The site on this phage repressor from Gammaproteobacteria poses a mixed chemical problem. Its short strands and loops present backbone groups that need hydrogen-bond partners alongside hydrophobic, polar and acidic side chains, and a binder must compensate for the water it displaces from them.

The target sequence is: MSTAETYPCPVPCGEMTYILRVIGDSMIDEYRPGDMIFVDPEVPACHGDDVIALMHDTGETTFKRLIEDGTQRYLKALNPNWPEPYIKINGNCSIIGTVIFSGKPRRYKIKA

The starting minibinder, of 93 residues, is: RRVYVFADGIETEKIGADTLRLRFRDLADPDRIREVDVRISDLRPLGPAPDLYYVVVPDEEDNIELVFHLMLLDAERREFRAVTVFPRPRRDR

Predicted starting complex, target first:
Amino acid sequence: MSTAETYPCPVPCGEMTYILRVIGDSMIDEYRPGDMIFVDPEVPACHGDDVIALMHDTGETTFKRLIEDGTQRYLKALNPNWPEPYIKINGNCSIIGTVIFSGKPRRYKIKA
Amino acid sequence: RRVYVFADGIETEKIGADTLRLRFRDLADPDRIREVDVRISDLRPLGPAPDLYYVVVPDEEDNIELVFHLMLLDAERREFRAVTVFPRPRRDR
Repeated sequence: MSTAETYPCPVPCGEMTYILRVIGDSMIDEYRPGDMIFVDPEVPACHGDDVIALMHDTGETTFKRLIEDGTQRYLKALNPNWPEPYIKINGNCSIIGTVIFSGKPRRYKIKA
Repeated sequence: RRVYVFADGIETEKIGADTLRLRFRDLADPDRIREVDVRISDLRPLGPAPDLYYVVVPDEEDNIELVFHLMLLDAERREFRAVTVFPRPRRDR
């Protein structure tokens, strides 16, 4: 029997929307470890959106801000101490989802 | 709409010419490791990115679907890595 953790989405969202808990500190101080982010893979990302991207060379996902400057796009880590805060997008990665809502759970263990 | 929480930690193993074995931690019970086999021929493109794919696997226990996202790592060896899994309710169309 499944006991998968679920929450109502507080904004309109598509059927493919899922929640991630933030791990690590690449997006501090906007997002802290343990924050929940609602990710909709069907929402097109625009400049200033926060996104989940797949890095093609490692197969790992990463959480970054999309920056568009003319025809050039970047993934930006918001942490000022991040070693490579900008990654140029040039076929090396793919945006797989756009963050449409985020929240800080205060009573994480209260449900289900 | 209720939305599911998931965690990373998917392992991918090619176990045949057209078969990937995906091992992942159950989202509702993190001590339970689940395993499914999928066919490479069933992977579908995910968005405009050329190396991204997905597959939808029925979860017969709960009448839901598991959605996996996969990245193609090596086209010549047909090597993939599953990077995201989440459940979704079955849609009646």

All structures and outcomes described here are predicted by a model, and none comes from experiment. Each mutant is built on, and compared with, the best design so far, called the reference. Mutated residues always belong to the binder.

## Arg1Trp + Val3Ala + Arg88Leu

Binder Arg1 hydrogen-bonds to the backbone of target Cys9 and Cys13, Val3 rests against target Cys9, Thr17, Tyr18, Ile19 and Phe38, and Arg88 grazes target Glu15 and Met16. If these mutations are introduced, binding is predicted to weaken. The model cannot place the mutant reliably, so a loss of packing with the smaller Ala3 is only one possible cause.

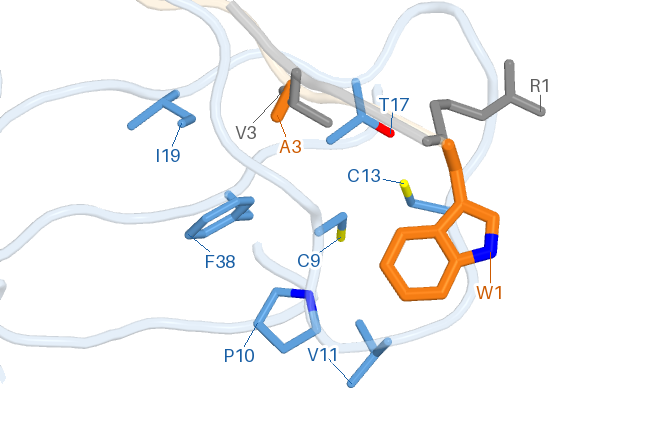
Val3Ala and Arg1Trp near target Cys9, Cys13, Ile19 and Phe38, with old side chains gray, new ones orange and target residues blue. Dashes in these pictures mark polar contacts in a single prediction; the discussion ignores those that don't recur across predictions.

## Arg2Lys + Met71Glu + Arg88Glu

Binder Arg2 hydrogen-bonds to target Thr6, Met71 lies against target Leu54 and His56, and Arg88 sits near target Glu15. From what the model says, this combination likely diminishes binding. No dependable geometry emerges, although carboxylates beside the target's hydrophobic Leu54 and acidic Glu15 are plausible liabilities.

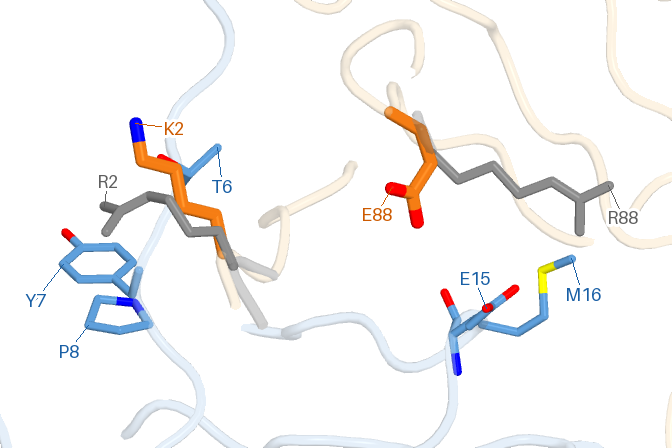
Arg2Lys and Arg88Glu with target Thr6, Tyr7, Glu15 and Met16.

## Phe86Val

Phe86, on the binder's seventh strand, contacts target Met16 and Tyr18. Phe86Val is expected to strengthen the complex greatly, and the mutant becomes the reference. Valine retains only the Tyr18 contact. The contacts alone do not explain the gain, but the aromatic ring may be too bulky for the surrounding surfaces to settle together.

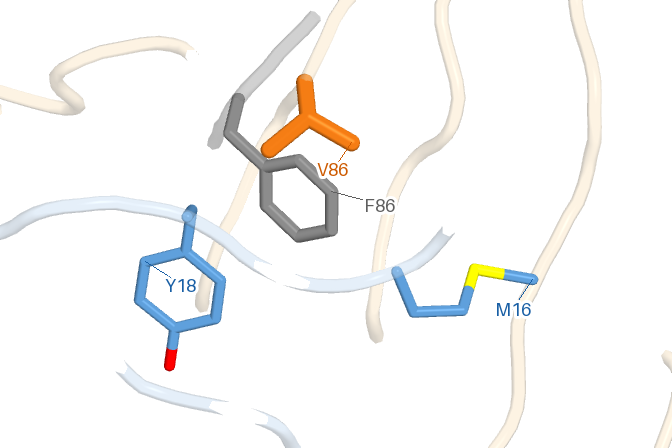
Phe86Val beside target Met16 and Tyr18.

## Arg2Leu

Arg2, on the binder's first strand, hydrogen-bonds to both the side chain and backbone of target Thr6 and leans on Tyr7. Relative to the reference, Arg2Leu gives a far poorer predicted binder. Leucine meets only target Pro8, and binder Arg1 loses its hydrogen bond to target Cys13. A hydrocarbon side chain cannot replace arginine's hydrogen bonds, which probably help position the whole N-terminus.

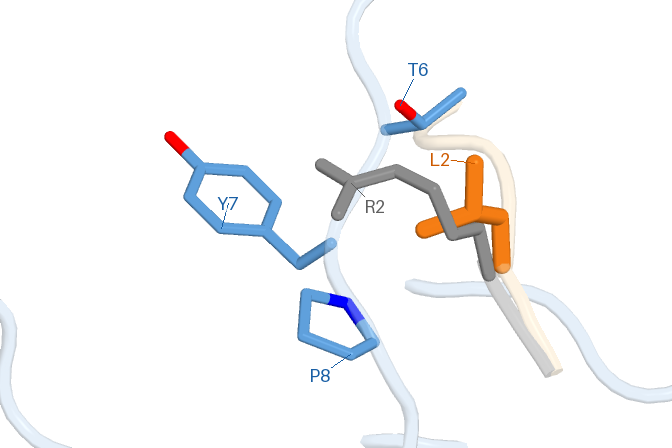
Arg2Leu with target Thr6, Tyr7 and Pro8.

## Asp62Asn + Met71Val + Thr84Val

The binder's loop residue Asp62 has no lasting target contact. In the reference, strand residue Met71 meets target Leu54, Ser94 and Ile96, while Thr84 meets target Tyr18. The computed outcome is a more stable complex, and all three mutations are carried forward.

Asn62 brushes target Met1, Val71 keeps Leu54, and Val84 keeps Tyr18. Binder Leu73 also gains target His56, while Val86 loses target Tyr18. Valine favors strands and may suit these hydrophobic neighbors, but no single mutation can be credited.

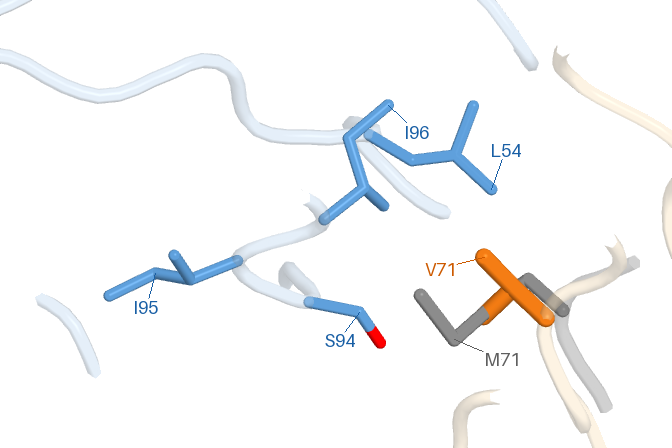
Met71Val with target Leu54, Ser94 and Ile96.

## Arg1Met + Val3Leu + Val5Pro

Binder Arg1, Val3 and Val5 form backbone hydrogen bonds with target Cys9, Tyr7 and Glu5, respectively. If all three are replaced in this way, predicted binding weakens. Leu3 keeps its pairing, but Met1 and Pro5 do not, and binder Tyr4 loses its bond to target Ile19. Proline lacks an amide hydrogen and may disrupt the paired segment, although its effect is not isolated.

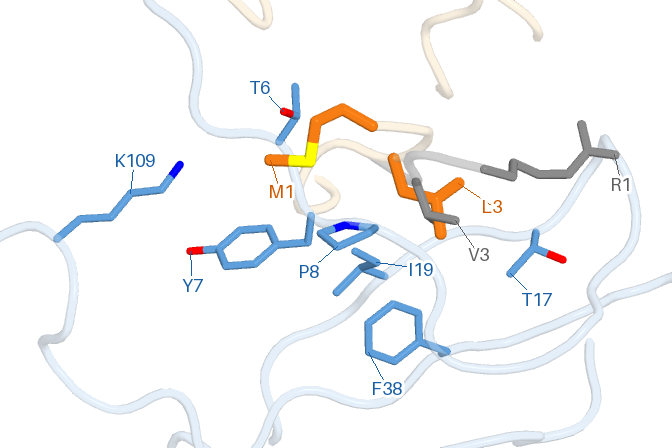
Val3Leu and Arg1Met with target Tyr7, Pro8, Ile19 and Phe38.

## Arg1Ile + Tyr4Asp + Ala28Thr

Binder Arg1 lies along target Cys13 to Glu15, Tyr4 touches target Ala4 and Thr6 and pairs with Ile19, and Ala28 skims target Met1. According to the model, these mutations likely reduce binding. Thr28 reaches target Thr3, but Ile1 only grazes target Tyr7, Asp4 disengages, and binder Phe6 loses its backbone bond to target Ile19. Loosening of the binder's N-terminal segment is the likely cost.

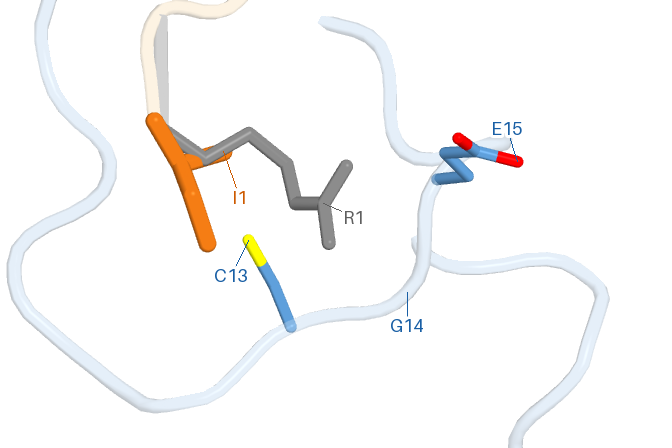
Arg1Ile with target Cys13, Gly14 and Glu15.

## Arg1Gly + Arg2Trp + Val3Asp

The binder's first three residues hydrogen-bond to target Cys9, Thr6 and Tyr7, and Val3 nestles against target Ile19 and Phe38. This set is expected to weaken the complex. The binder shifts, Gly1 and Trp2 find no lasting partners, Asp3 moves to target Thr6, and binder Tyr4 loses its contacts. The cost of burying a charge at position 3 may contribute.

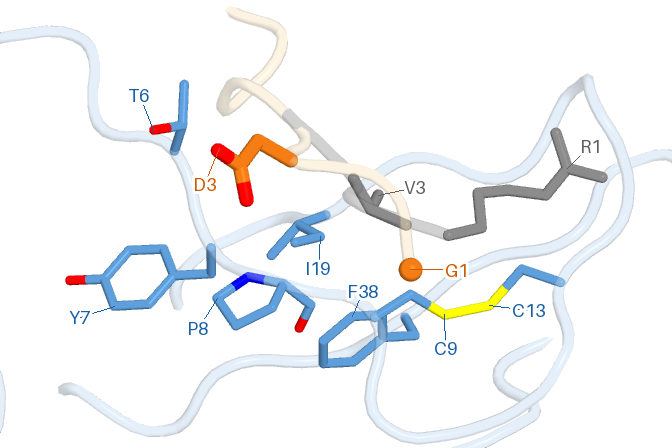
Val3Asp and Arg1Gly with target Thr6, Cys9, Ile19 and Phe38.

## Gly47Ala + Pro48Tyr + Asn62Leu

In the binder's loops, Gly47 lightly touches target Pro41 and Glu42, Pro48 contacts target Glu42 and Pro44, and Asn62 brushes target Met1. Relative to the reference, the mutant is modelled as an equivalent binder and is not retained. Ala47 remains peripheral, Tyr48 keeps only Pro44, and Leu62 settles against Met1. These positions appear tolerant, though opposing effects could cancel.

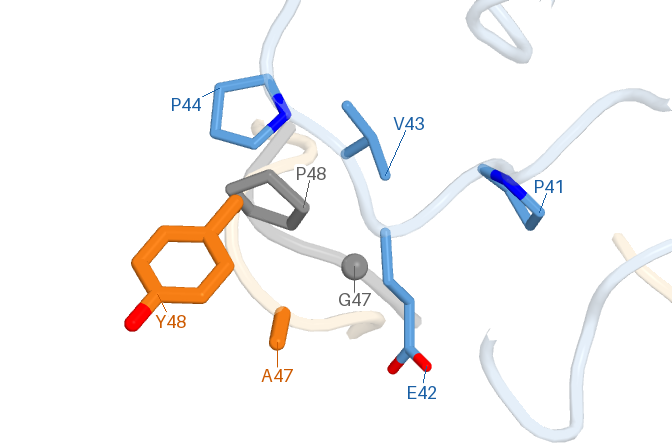
Pro48Tyr and Gly47Ala with target Pro41 through Pro44.

## Val3Tyr

Binder Val3 pairs with target Tyr7 and sits among Thr17, Tyr18, Ile19 and Phe38. The predicted outcome of Val3Tyr is essentially unchanged stability, so valine stays. Tyrosine preserves the pairing, trades target Tyr18 and Phe38 for Cys9 and Cys13, and hydrogen-bonds to the Gly14 backbone. Binder Arg1 meanwhile loses its bonds to both cysteines, suggesting that the ring gains about as much as it displaces.

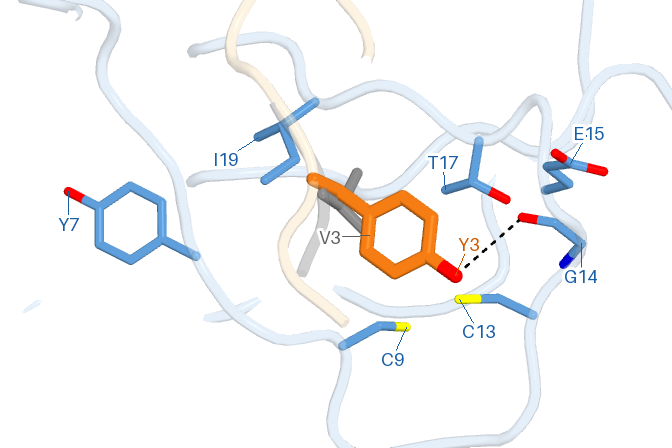
Val3Tyr with target Tyr7, Cys9, Cys13, Gly14 and Ile19.

## Ala28Met + His69Leu + Val84Trp

Binder Ala28 skims target Met1, His69 on the sixth strand contacts target Met16 and Tyr18, and Val84 shares Tyr18. If these mutations are made, binding is predicted to decline. Met28 grazes target Thr3, Leu69 exchanges target Tyr18 for Pro41, and Trp84 spans target Met16 to Tyr18. Binder Leu46 and Tyr54 both lose Met16, so the indole may crowd them out, although the loss of histidine could also matter.

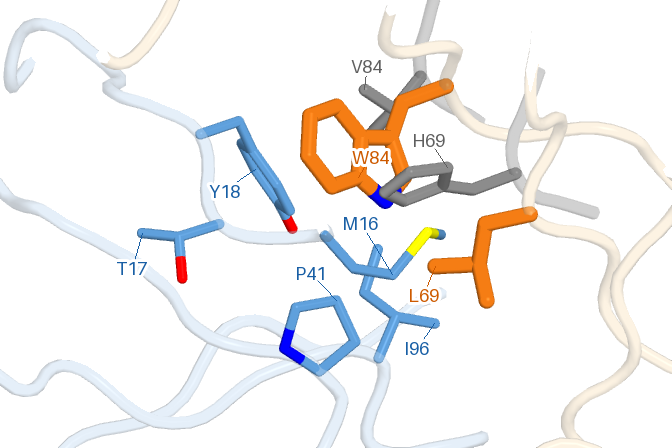
His69Leu and Val84Trp with target Met16, Thr17, Tyr18 and Pro41.

## Gly47Thr + Leu73Tyr + Pro87Ile

Binder Gly47 borders target Pro41 and Glu42, Leu73 contacts target His56, and Pro87 has no regular partner. The model suggests that these mutations likely have little effect on binding, and the reference stands. Thr47 and Tyr73 keep the same neighbors, while Ile87 just reaches target Ser2 and Ala4, consistent with little new surface being buried.

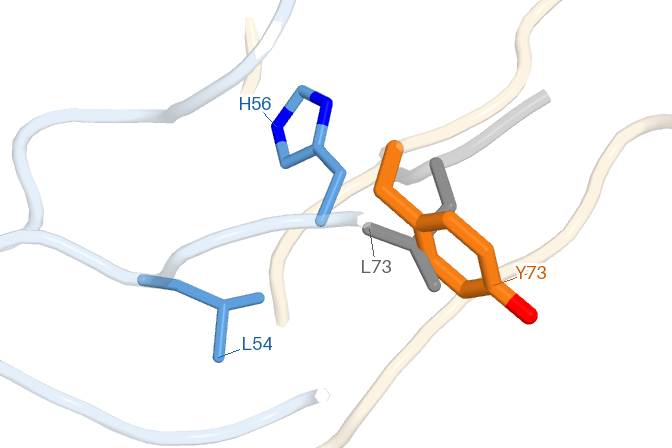
Leu73Tyr with target Leu54 and His56.

## Ala28Trp

Ala28, in a binder loop, makes only glancing contact with target Met1. Ala28Trp is expected to leave the complex about as stable as before and is not kept. Tryptophan covers target Met1, Thr3 and Ala4, but this terminus may be too mobile for the added contact to pay.

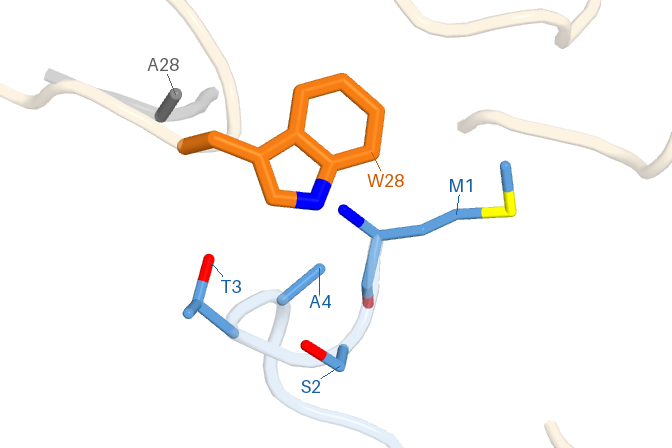
Ala28Trp with target Met1 through Ala4.

## Val3Phe

Binder Val3 faces target Thr17, Tyr18, Ile19 and Phe38. Compared with the reference, Val3Phe gives a binder of similar predicted strength, and valine again stays. Phenylalanine keeps the backbone bond to target Tyr7 and reaches Cys9 and Cys13, at the expense of binder Arg1's hydrogen bonds. The resemblance to tyrosine suggests that the ring drives this exchange and the hydroxyl adds little.

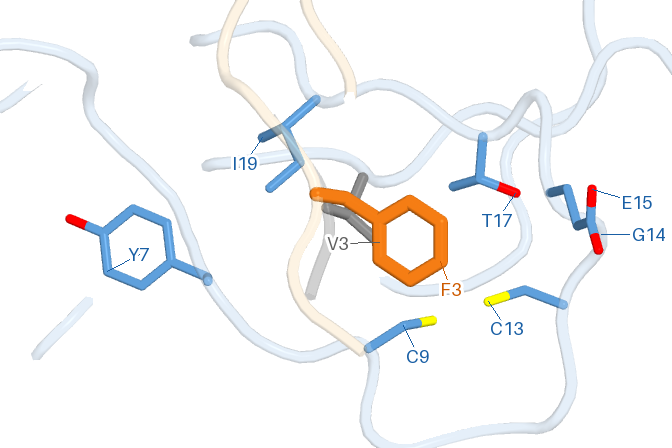
Val3Phe with target Tyr7, Cys9, Cys13 and Ile19.

## Val5Ala + Leu27Glu + Val83Arg

Binder Val5 contacts target Glu5, Tyr7 and Ile19, Leu27 has no persistent partner, and Val83 rests on target Leu54 and Ile96. The computed outcome is a severely destabilized complex. Glu27 gains hydrogen bonds to target Ser2 and Thr3, but Ala5 loses Tyr7, Arg83 loses Ile96, and binder Arg81 no longer bonds to target Gly59. Thinner packing and a charge on a hydrophobic patch probably outweigh the new polar contacts.

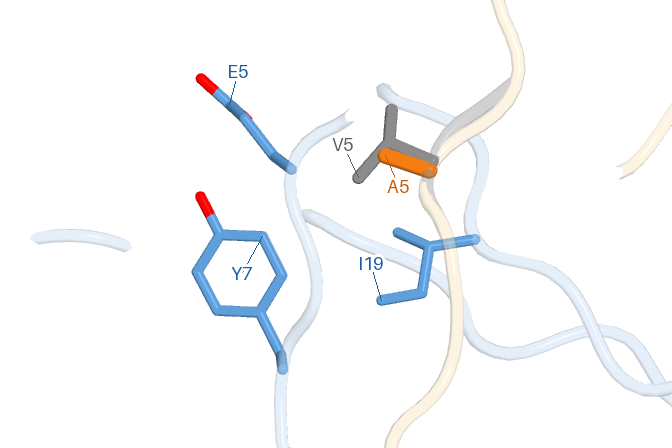
Val5Ala with target Glu5, Tyr7 and Ile19.

## Val5Asn

Binder Val5 pairs with the backbone of target Glu5 while its side chain meets Tyr7 and Ile19. If Val5Asn is introduced, binding is predicted to weaken. Asparagine keeps the backbone bond but loses both hydrophobic partners, and binder Arg1 and Tyr4 also shed contacts. This position therefore seems to need nonpolar packing as well as backbone pairing.

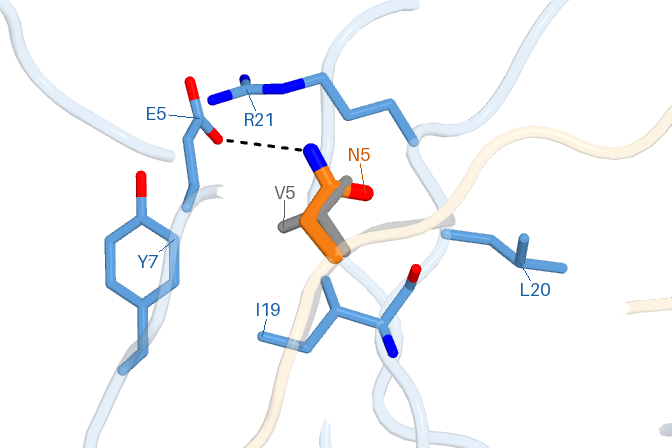
Val5Asn with target Glu5, Tyr7, Ile19 and Leu20.

## What the target asks of a binder

The best design carries Asp62Asn + Met71Val + Thr84Val + Phe86Val. It is predicted to bind far better than the start, with a confidently modelled interface.

Its sequence is: RRVYVFADGIETEKIGADTLRLRFRDLADPDRIREVDVRISDLRPLGPAPDLYYVVVPDEENNIELVFHLVLLDAERREFRAVVVVPRPRRDR

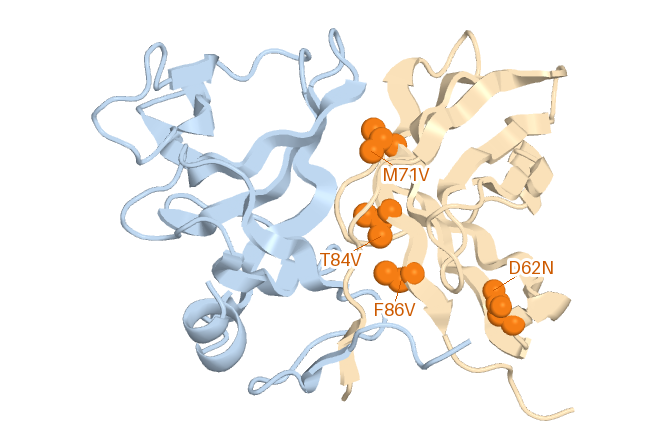
The final complex, with the target pale blue, the binder pale orange and side chains that differ from the start as orange spheres.

The predictions favor a binder whose first six residues pair through their backbone with target Glu5, Tyr7, Cys9 and Ile19. Within that segment they prefer a hydrogen-bonding arginine at position 2, valine or an aromatic ring at 3, and valine at 5. Binder Arg1 and Tyr4 also seem worth keeping, although neither is mutated alone.

On the binder's sheet, they favor compact side chains around target Met16, Tyr18, Leu54 and Ile96. The evidence is clearest for valine at binder position 86, while support for valine at 71, 83 and 84 comes from combined mutations. Extra bulk at binder positions 28, 47, 48 and 73 brings no predicted gain. The changes to avoid appear to be those that break the N-terminal pairing, put polar or charged groups against hydrophobic patches, or crowd target Met16 with large rings.